Scientist: How can an antibody grip a surface that mixes acidic and basic side chains with aromatic and aliphatic ones? That is the problem posed by our target, a DUF4087 domain-containing protein.

The target sequence is: MAQNTAVPSTSRAAPLENRCGWFHNPTPGNATLTDRDGEWVISTQGGASAEGDWPVFTDAQWKKTNGHYGHGCACMKVVVDRSEQRVLRIASATAKPLKACREDRALPRP

The starting Fv is: VH: QVQLQQPGTELVNPGASLKMSCKTSGYFNTDPTYHWVKQTPGQGLEWIGAIQPFLGSASYSQKFKGKATLTTDTSSSTAYMQLSSLTSEDSAVYYCARIENDAMAYWGQGTSVTVSS VL: QIVLTQSPSSLAVSVGEKVTLSCKSSQSLFLEDENKNVLAWYQQKSGRSPKLLLHWASTRESGVPDRFTGSGSGTDFTLTISSVKAEDLAVYYCQQGLELPLTFGGGTKLEIK

This is the structural model for those sequences.
Amino acid sequence: MAQNTAVPSTSRAAPLENRCGWFHNPTPGNATLTDRDGEWVISTQGGASAEGDWPVFTDAQWKKTNGHYGHGCACMKVVVDRSEQRVLRIASATAKPLKACREDRALPRP
Amino acid sequence: QVQLQQPGTELVNPGASLKMSCKTSGYFNTDPTYHWVKQTPGQGLEWIGAIQPFLGSASYSQKFKGKATLTTDTSSSTAYMQLSSLTSEDSAVYYCARIENDAMAYWGQGTSVTVSS
Amino acid sequence: QIVLTQSPSSLAVSVGEKVTLSCKSSQSLFLEDENKNVLAWYQQKSGRSPKLLLHWASTRESGVPDRFTGSGSGTDFTLTISSVKAEDLAVYYCQQGLELPLTFGGGTKLEIK
Repeated sequence: MAQNTAVPSTSRAAPLENRCGWFHNPTPGNATLTDRDGEWVISTQGGASAEGDWPVFTDAQWKKTNGHYGHGCACMKVVVDRSEQRVLRIASATAKPLKACREDRALPRP
Repeated sequence: QVQLQQPGTELVNPGASLKMSCKTSGYFNTDPTYHWVKQTPGQGLEWIGAIQPFLGSASYSQKFKGKATLTTDTSSSTAYMQLSSLTSEDSAVYYCARIENDAMAYWGQGTSVTVSS
Repeated sequence: QIVLTQSPSSLAVSVGEKVTLSCKSSQSLFLEDENKNVLAWYQQKSGRSPKLLLHWASTRESGVPDRFTGSGSGTDFTLTISSVKAEDLAVYYCQQGLELPLTFGGGTKLEIK
């Protein structure tokens, strides 16, 4: 499990990237964004969590897989750590229709 | 069957903050997200925001960013909305609601907020 | 954001008359993969909270009388009350649940002569 030891320069100076794909929250405290470049860790239970707010989904935009937990399609403006494939900060997030990710051939199945 | 309990009336001074509650009873296997809606007399309904208690995520209408803050206490099945820096423009009825089948199937009775002059 | 425009803004009818209320959306509310329109209709009587009448444009909630029917798809939706009763005095709102922010129409006030 990767630990973010806080690199202040990445929080302040690093560019925002717009990343779109599957936002997964399959279990408490665990969240990832899977886009065409792979899986980006947002939060791990007992580990580091990205700064900023997670995307919020309507019922129409969310597929439940485990009680209230599940996945949706989102575009997020983020600061990432590429070496650990982790999201450090979420500046903004927009929920998208599930269809947008389902029809994107660059994305895996959720 | 889900019921949402809200306090009925709040009288507050301008410039103050107000935290109002929405308590769920009878909840089973429905979308746990709380939605908040403002209604002024003679006006339509305005969505304020929503909070999902288990994910901890909240979203706000642009108009209410900086005005409203949504929190939850999952142990008591209660959602809260705090309104800050109150003015007469904030006098309204505030509803909490919960969604089933993509619609607000459950509504609280509403909290009538009056900001005195 | 998705804008919902309701018409008329108000009307007055006699008991037994047919009423047709319009709700038009600035964007399609139809989900092809789910084969549903994410539009709800609410009734609000004076001094009370809104009551859900229909979800998915045309599906009646339990206990809602058969005289209330919803129709339409995509951007154009209609709530029809086939034979108005005195207790139908209310404001009627449509609402889209497709994307945030959730939005409501401006309402139609129905009065009974």

Colleague: All structures and binding effects here are computed, with no experimental test behind them. Numbering runs sequentially along each chain.

In the starting model, VH lies against the target's Asn25, Trp54, Val56, His68 and Tyr69, and VH Asp31 and Asp102 sit near target Asp59. VL contacts target Val56, Thr58 and Ala60, while VL Glu32 and Asp33 form salt bridges with target Lys99 and Arg102, respectively.

Scientist: What does VH asparagine 101 to threonine do to affinity?

Colleague: It lowers predicted affinity, so the start remains our baseline. Either residue at this CDR-H3 position only grazes target Asp59. Elsewhere, VH Asp102 loses its close approach to that acid, but VH Leu55 also loses its packing against target Trp54, so the cost may be indirect.

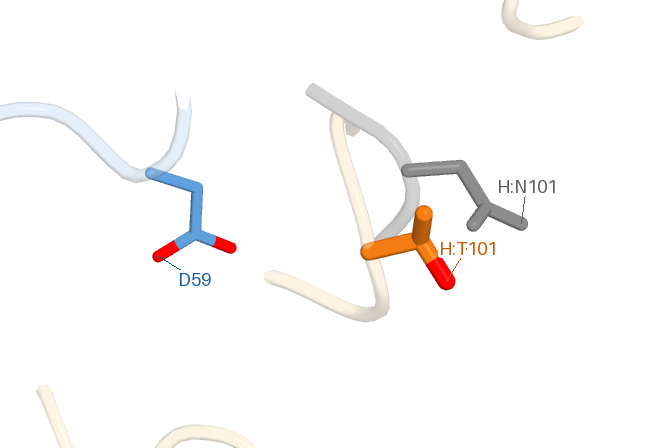
VH asparagine 101 to threonine beside target Asp59, with the old side chain gray, the new one orange and the target blue. In every panel, a dashed line is a polar contact in that particular model; the text follows the consensus of the predictions, so the two can differ.

Scientist: Does the mutant with VL glutamate 32 to leucine and VL leucine 98 to lysine retain less affinity?

Colleague: Yes, far less is predicted. In the baseline, VL Glu32 pairs with target Lys99, and the VL Leu98 backbone hydrogen-bonds to target Thr58. The mutant cannot be placed reliably on the target. Losing the salt bridge may contribute, but the two edits cannot be separated.

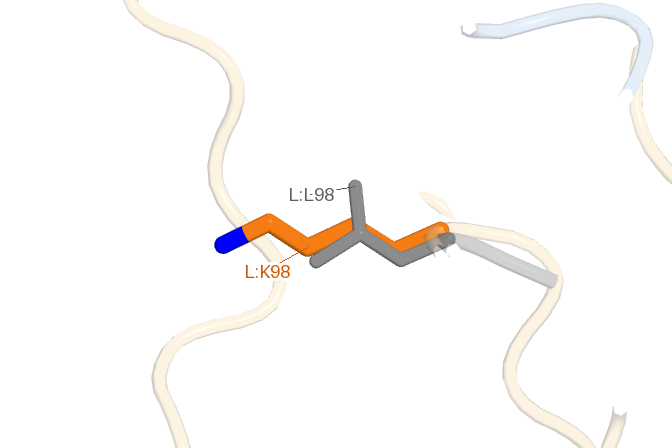
VL leucine 98 to lysine, with no target residue near enough to draw.

Scientist: Is VH phenylalanine 54 to leucine a downgrade?

Colleague: No, it is predicted to be a lateral move, and the baseline stays. Both side chains rest against target His68 from CDR-H2, suggesting that this contact needs no aromatic ring.

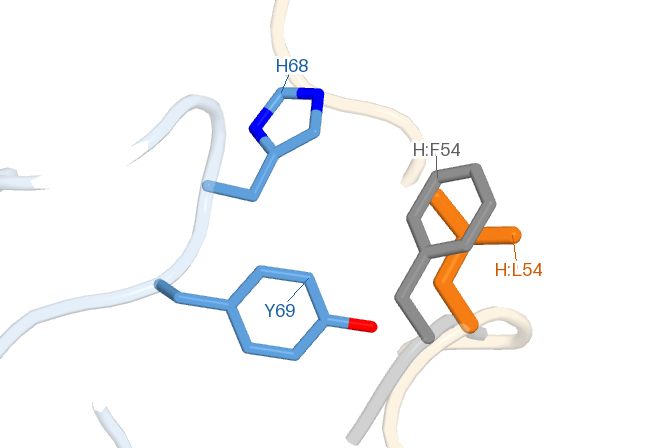
VH phenylalanine 54 to leucine, with target His68 and Tyr69.

Scientist: Where does VH tyrosine 27 to threonine, together with VL glutamate 99 to leucine, land?

Colleague: Far below the baseline in predicted binding, with no trustworthy bound arrangement. Beforehand, VH Tyr27 has no stable target contact and VL Glu99 only brushes target Thr58 and Gln61, so the contacts don't explain the drop.

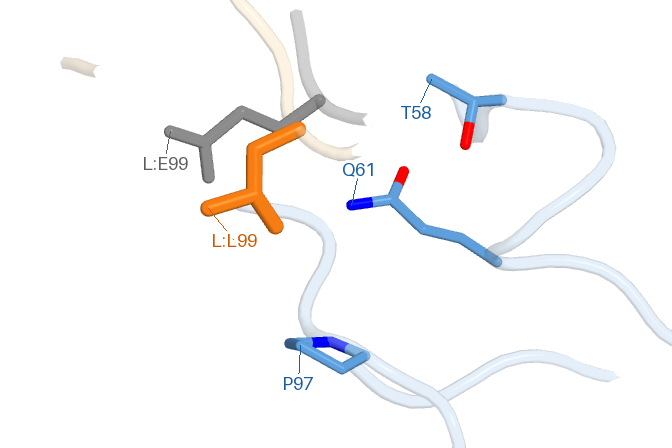
VL glutamate 99 to leucine, with target Thr58, Gln61 and Pro97.

Scientist: Does VH serine 59 to tryptophan reduce the hold on the target?

Colleague: Yes, the predicted hold is greatly reduced. The small serine fits against target Val56, whereas the mutant has no dependable binding position. There is probably too little room for an indole ring.

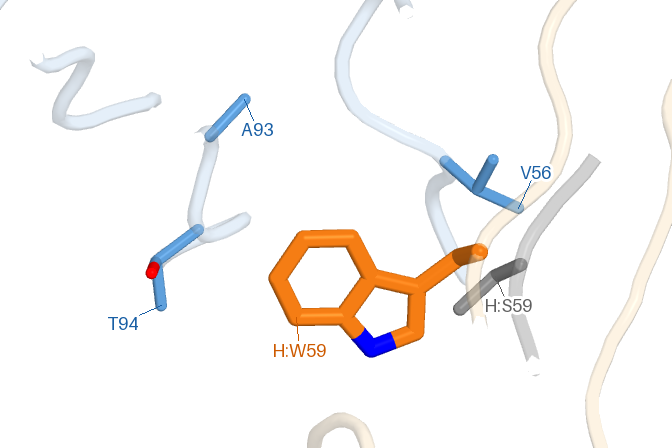
VH serine 59 to tryptophan, with target Val56, Ala93 and Thr94.

Scientist: What does VH proline 32 to alanine do to affinity?

Colleague: It raises predicted affinity and becomes the baseline. Alanine gives up proline's contact with target His68, but VH Asp31 no longer sits close to target Asp59. Removing the rigid proline may let CDR-H1 ease that repulsion.

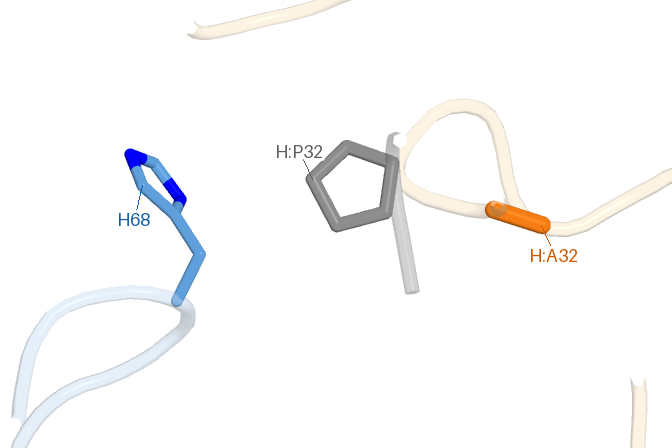
VH proline 32 to alanine, with target His68.

Scientist: Does VH threonine 30 to aspartate retain less affinity than this new baseline?

Colleague: No, about the same is predicted, and the edit is not kept. Neither residue engages the target steadily. VL Leu31 loses its contact with target Ala60, at no apparent net cost.

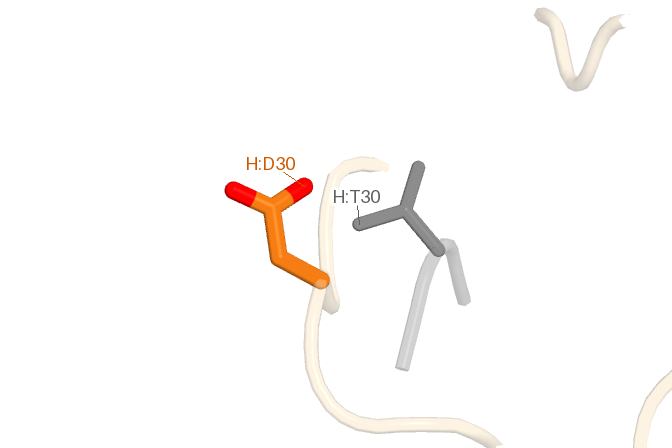
VH threonine 30 to aspartate, with no target residue near enough to draw.

Scientist: Should VH aspartate 102 to lysine count as a downgrade?

Colleague: Yes, a large predicted downgrade. Aspartate sits near the like-charged target Asp59, and lysine instead lies against target Asp59 and Ala60. The reversed charge looks attractive, yet no salt bridge appears. The long side chain may fit poorly, though the contacts leave that uncertain.

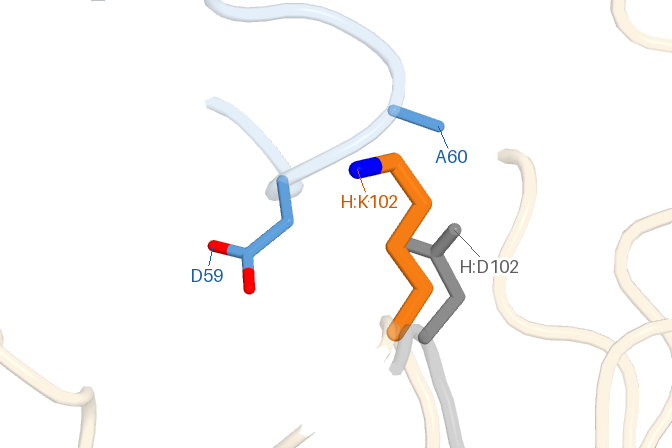
VH aspartate 102 to lysine, with target Asp59 and Ala60.

Scientist: Where does VH phenylalanine 54 to leucine land now that VH Ala32 is present?

Colleague: On par again in the predictions, so phenylalanine stays. This time leucine loses the packing with target His68 and merely skims target Tyr69, suggesting that this packing contributes little.

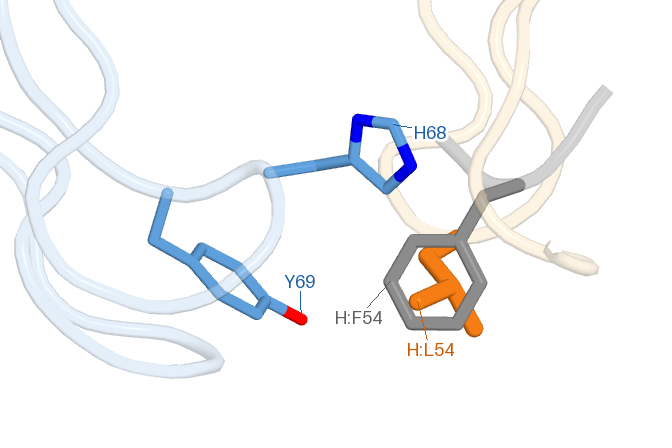
VH phenylalanine 54 to leucine, with target His68 and Tyr69.

Scientist: Does VH aspartate 102 to serine loosen the hold?

Colleague: No, the modelled hold becomes firmer, and this is the new baseline. The negative charge beside target Asp59 is gone, and the serine's backbone hydrogen-bonds to that residue. Given the lysine result, the position seems to prefer something small and neutral.

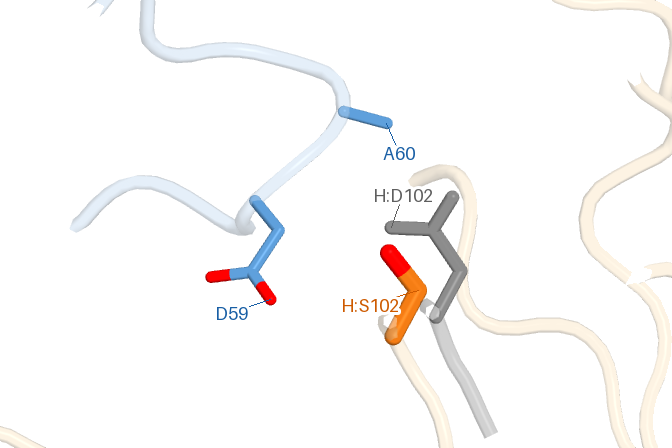
VH aspartate 102 to serine, with target Asp59 and Ala60.

Scientist: What does VL leucine 98 to phenylalanine do to affinity?

Colleague: It lowers computed affinity, so leucine stays. The backbone hydrogen bond to target Thr58 gives way to glancing contact with target Thr58 and Gln61. A side chain can influence a backbone bond, and here the bulkier ring may shift CDR-L3.

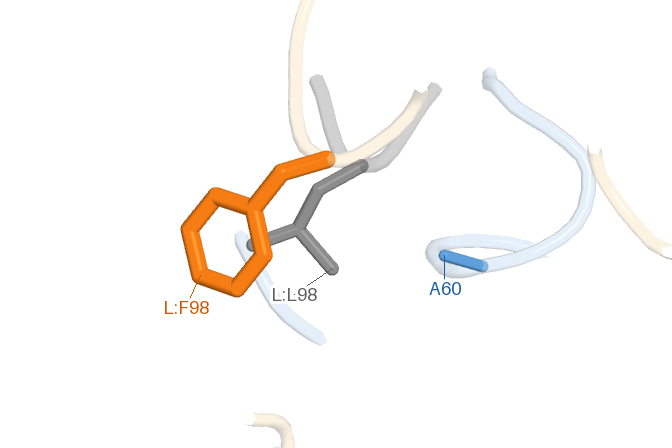
VL leucine 98 to phenylalanine, with target Ala60.

Scientist: Does the VH serine 57 to lysine mutant retain less affinity?

Colleague: Yes, it is predicted to retain less. Serine lightly touches target Trp54 and Val56, while lysine presses against Trp54. Closer contact need not help, perhaps because placing a charge against this nonpolar patch costs it some hydration.

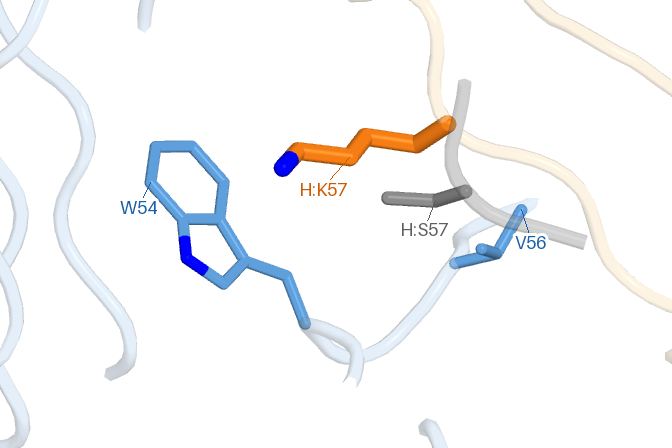
VH serine 57 to lysine, with target Trp54 and Val56.

Scientist: Where does VH leucine 55 to methionine, combined with VL leucine 31 to asparagine, land?

Colleague: Above the baseline in predicted binding, so both edits carry forward. Methionine keeps leucine's packing against target Trp54. Asparagine keeps the contact with target Ala60 and adds a hydrogen bond to its backbone, which leucine's side chain cannot make. Nearby in CDR-L1, VL Glu32 gains packing against target Lys99, and VL Asp33 against the target's own Leu98. That suggests a better-seated loop, but neither edit can be credited alone.

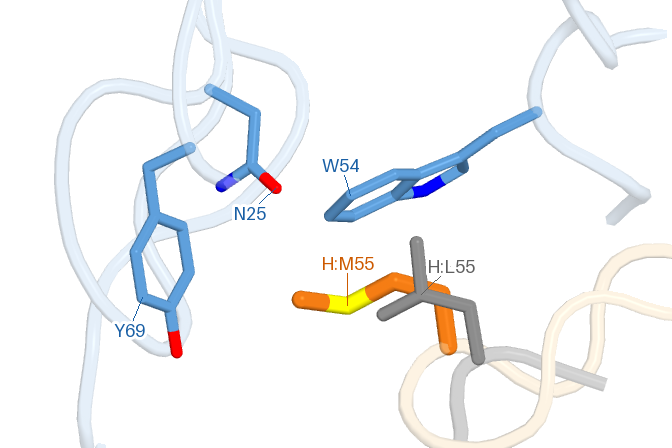
VH leucine 55 to methionine, with target Asn25, Trp54 and Tyr69.

Scientist: Is VH asparagine 29 to serine a downgrade from that baseline?

Colleague: No, the prediction is essentially a sideways step, and asparagine stays. Its faint contact with target Lys64 disappears with serine and seems dispensable.

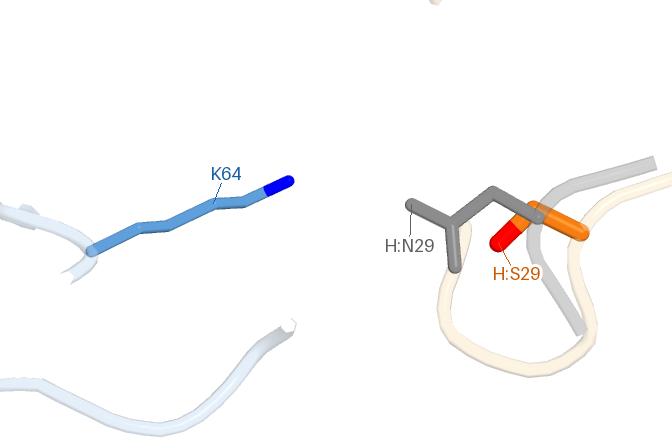
VH asparagine 29 to serine, with target Lys64.

Scientist: Where does VH threonine 30 to aspartate land on this baseline?

Colleague: Level with it in predicted affinity, so it is not adopted. As before, neither side chain makes a lasting target contact.

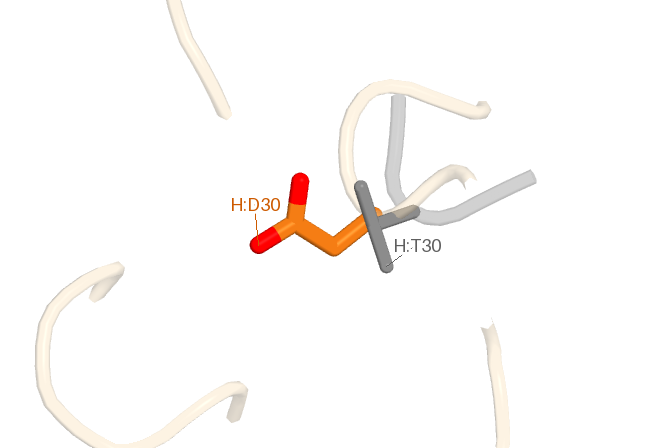
VH threonine 30 to aspartate, with no target residue within drawing range.

Scientist: Does VL glutamate 61 to aspartate reduce the hold?

Colleague: No, the expected hold is unaffected, and glutamate stays. The edit shortens a CDR-L2 acid that has no consistent target contact in either form.

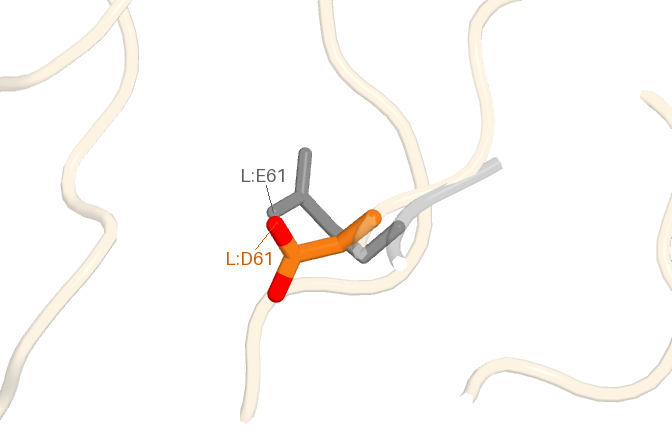
VL glutamate 61 to aspartate, with no target residue close enough to show.

Scientist: Which design is best overall?

Colleague: The one carrying VH Ala32, Met55 and Ser102 with VL Asn31. It is predicted to bind far better than the start, with a confidently modelled interface.

Its sequence is: VH: QVQLQQPGTELVNPGASLKMSCKTSGYFNTDATYHWVKQTPGQGLEWIGAIQPFMGSASYSQKFKGKATLTTDTSSSTAYMQLSSLTSEDSAVYYCARIENSAMAYWGQGTSVTVSS VL: QIVLTQSPSSLAVSVGEKVTLSCKSSQSLFNEDENKNVLAWYQQKSGRSPKLLLHWASTRESGVPDRFTGSGSGTDFTLTISSVKAEDLAVYYCQQGLELPLTFGGGTKLEIK

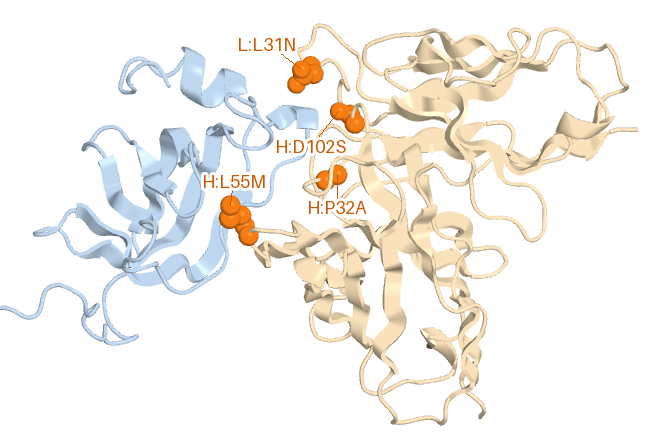
The final complex, with the target pale blue, the binder pale orange and side chains that differ from the start as orange spheres.

Scientist: What does this target want from a binder?

Colleague: On the VH side, the predictions favor Met55 and a small Ser57 against target Trp54, and a small Ser59 against target Val56. Target His68 meets VH Phe54, where leucine also serves, and hydrogen-bonds with VH Asp31 in the final model. Alanine is preferred to proline at VH 32, and a small, neutral VH 102 suits target Asp59.

On the VL side, they favor the acids Glu32 and Asp33 facing target Lys99 and Arg102, although VL Glu32 also lies near the like-charged target Glu103. VL Asn31, tested only alongside VH Met55, offers an amide to the backbone of target Ala60. VL Leu98 bonds through its backbone to target Thr58, and VL Leu100 covers target Val56 and Thr58.

They argue against lysine at VH 57 or 102, keeping the acid at VH 102, threonine at VH 101, and large rings at VH 59 or VL 98. They also disfavor both paired edits that remove a VL glutamate, at 32 or 99, without showing which edit in each pair is responsible.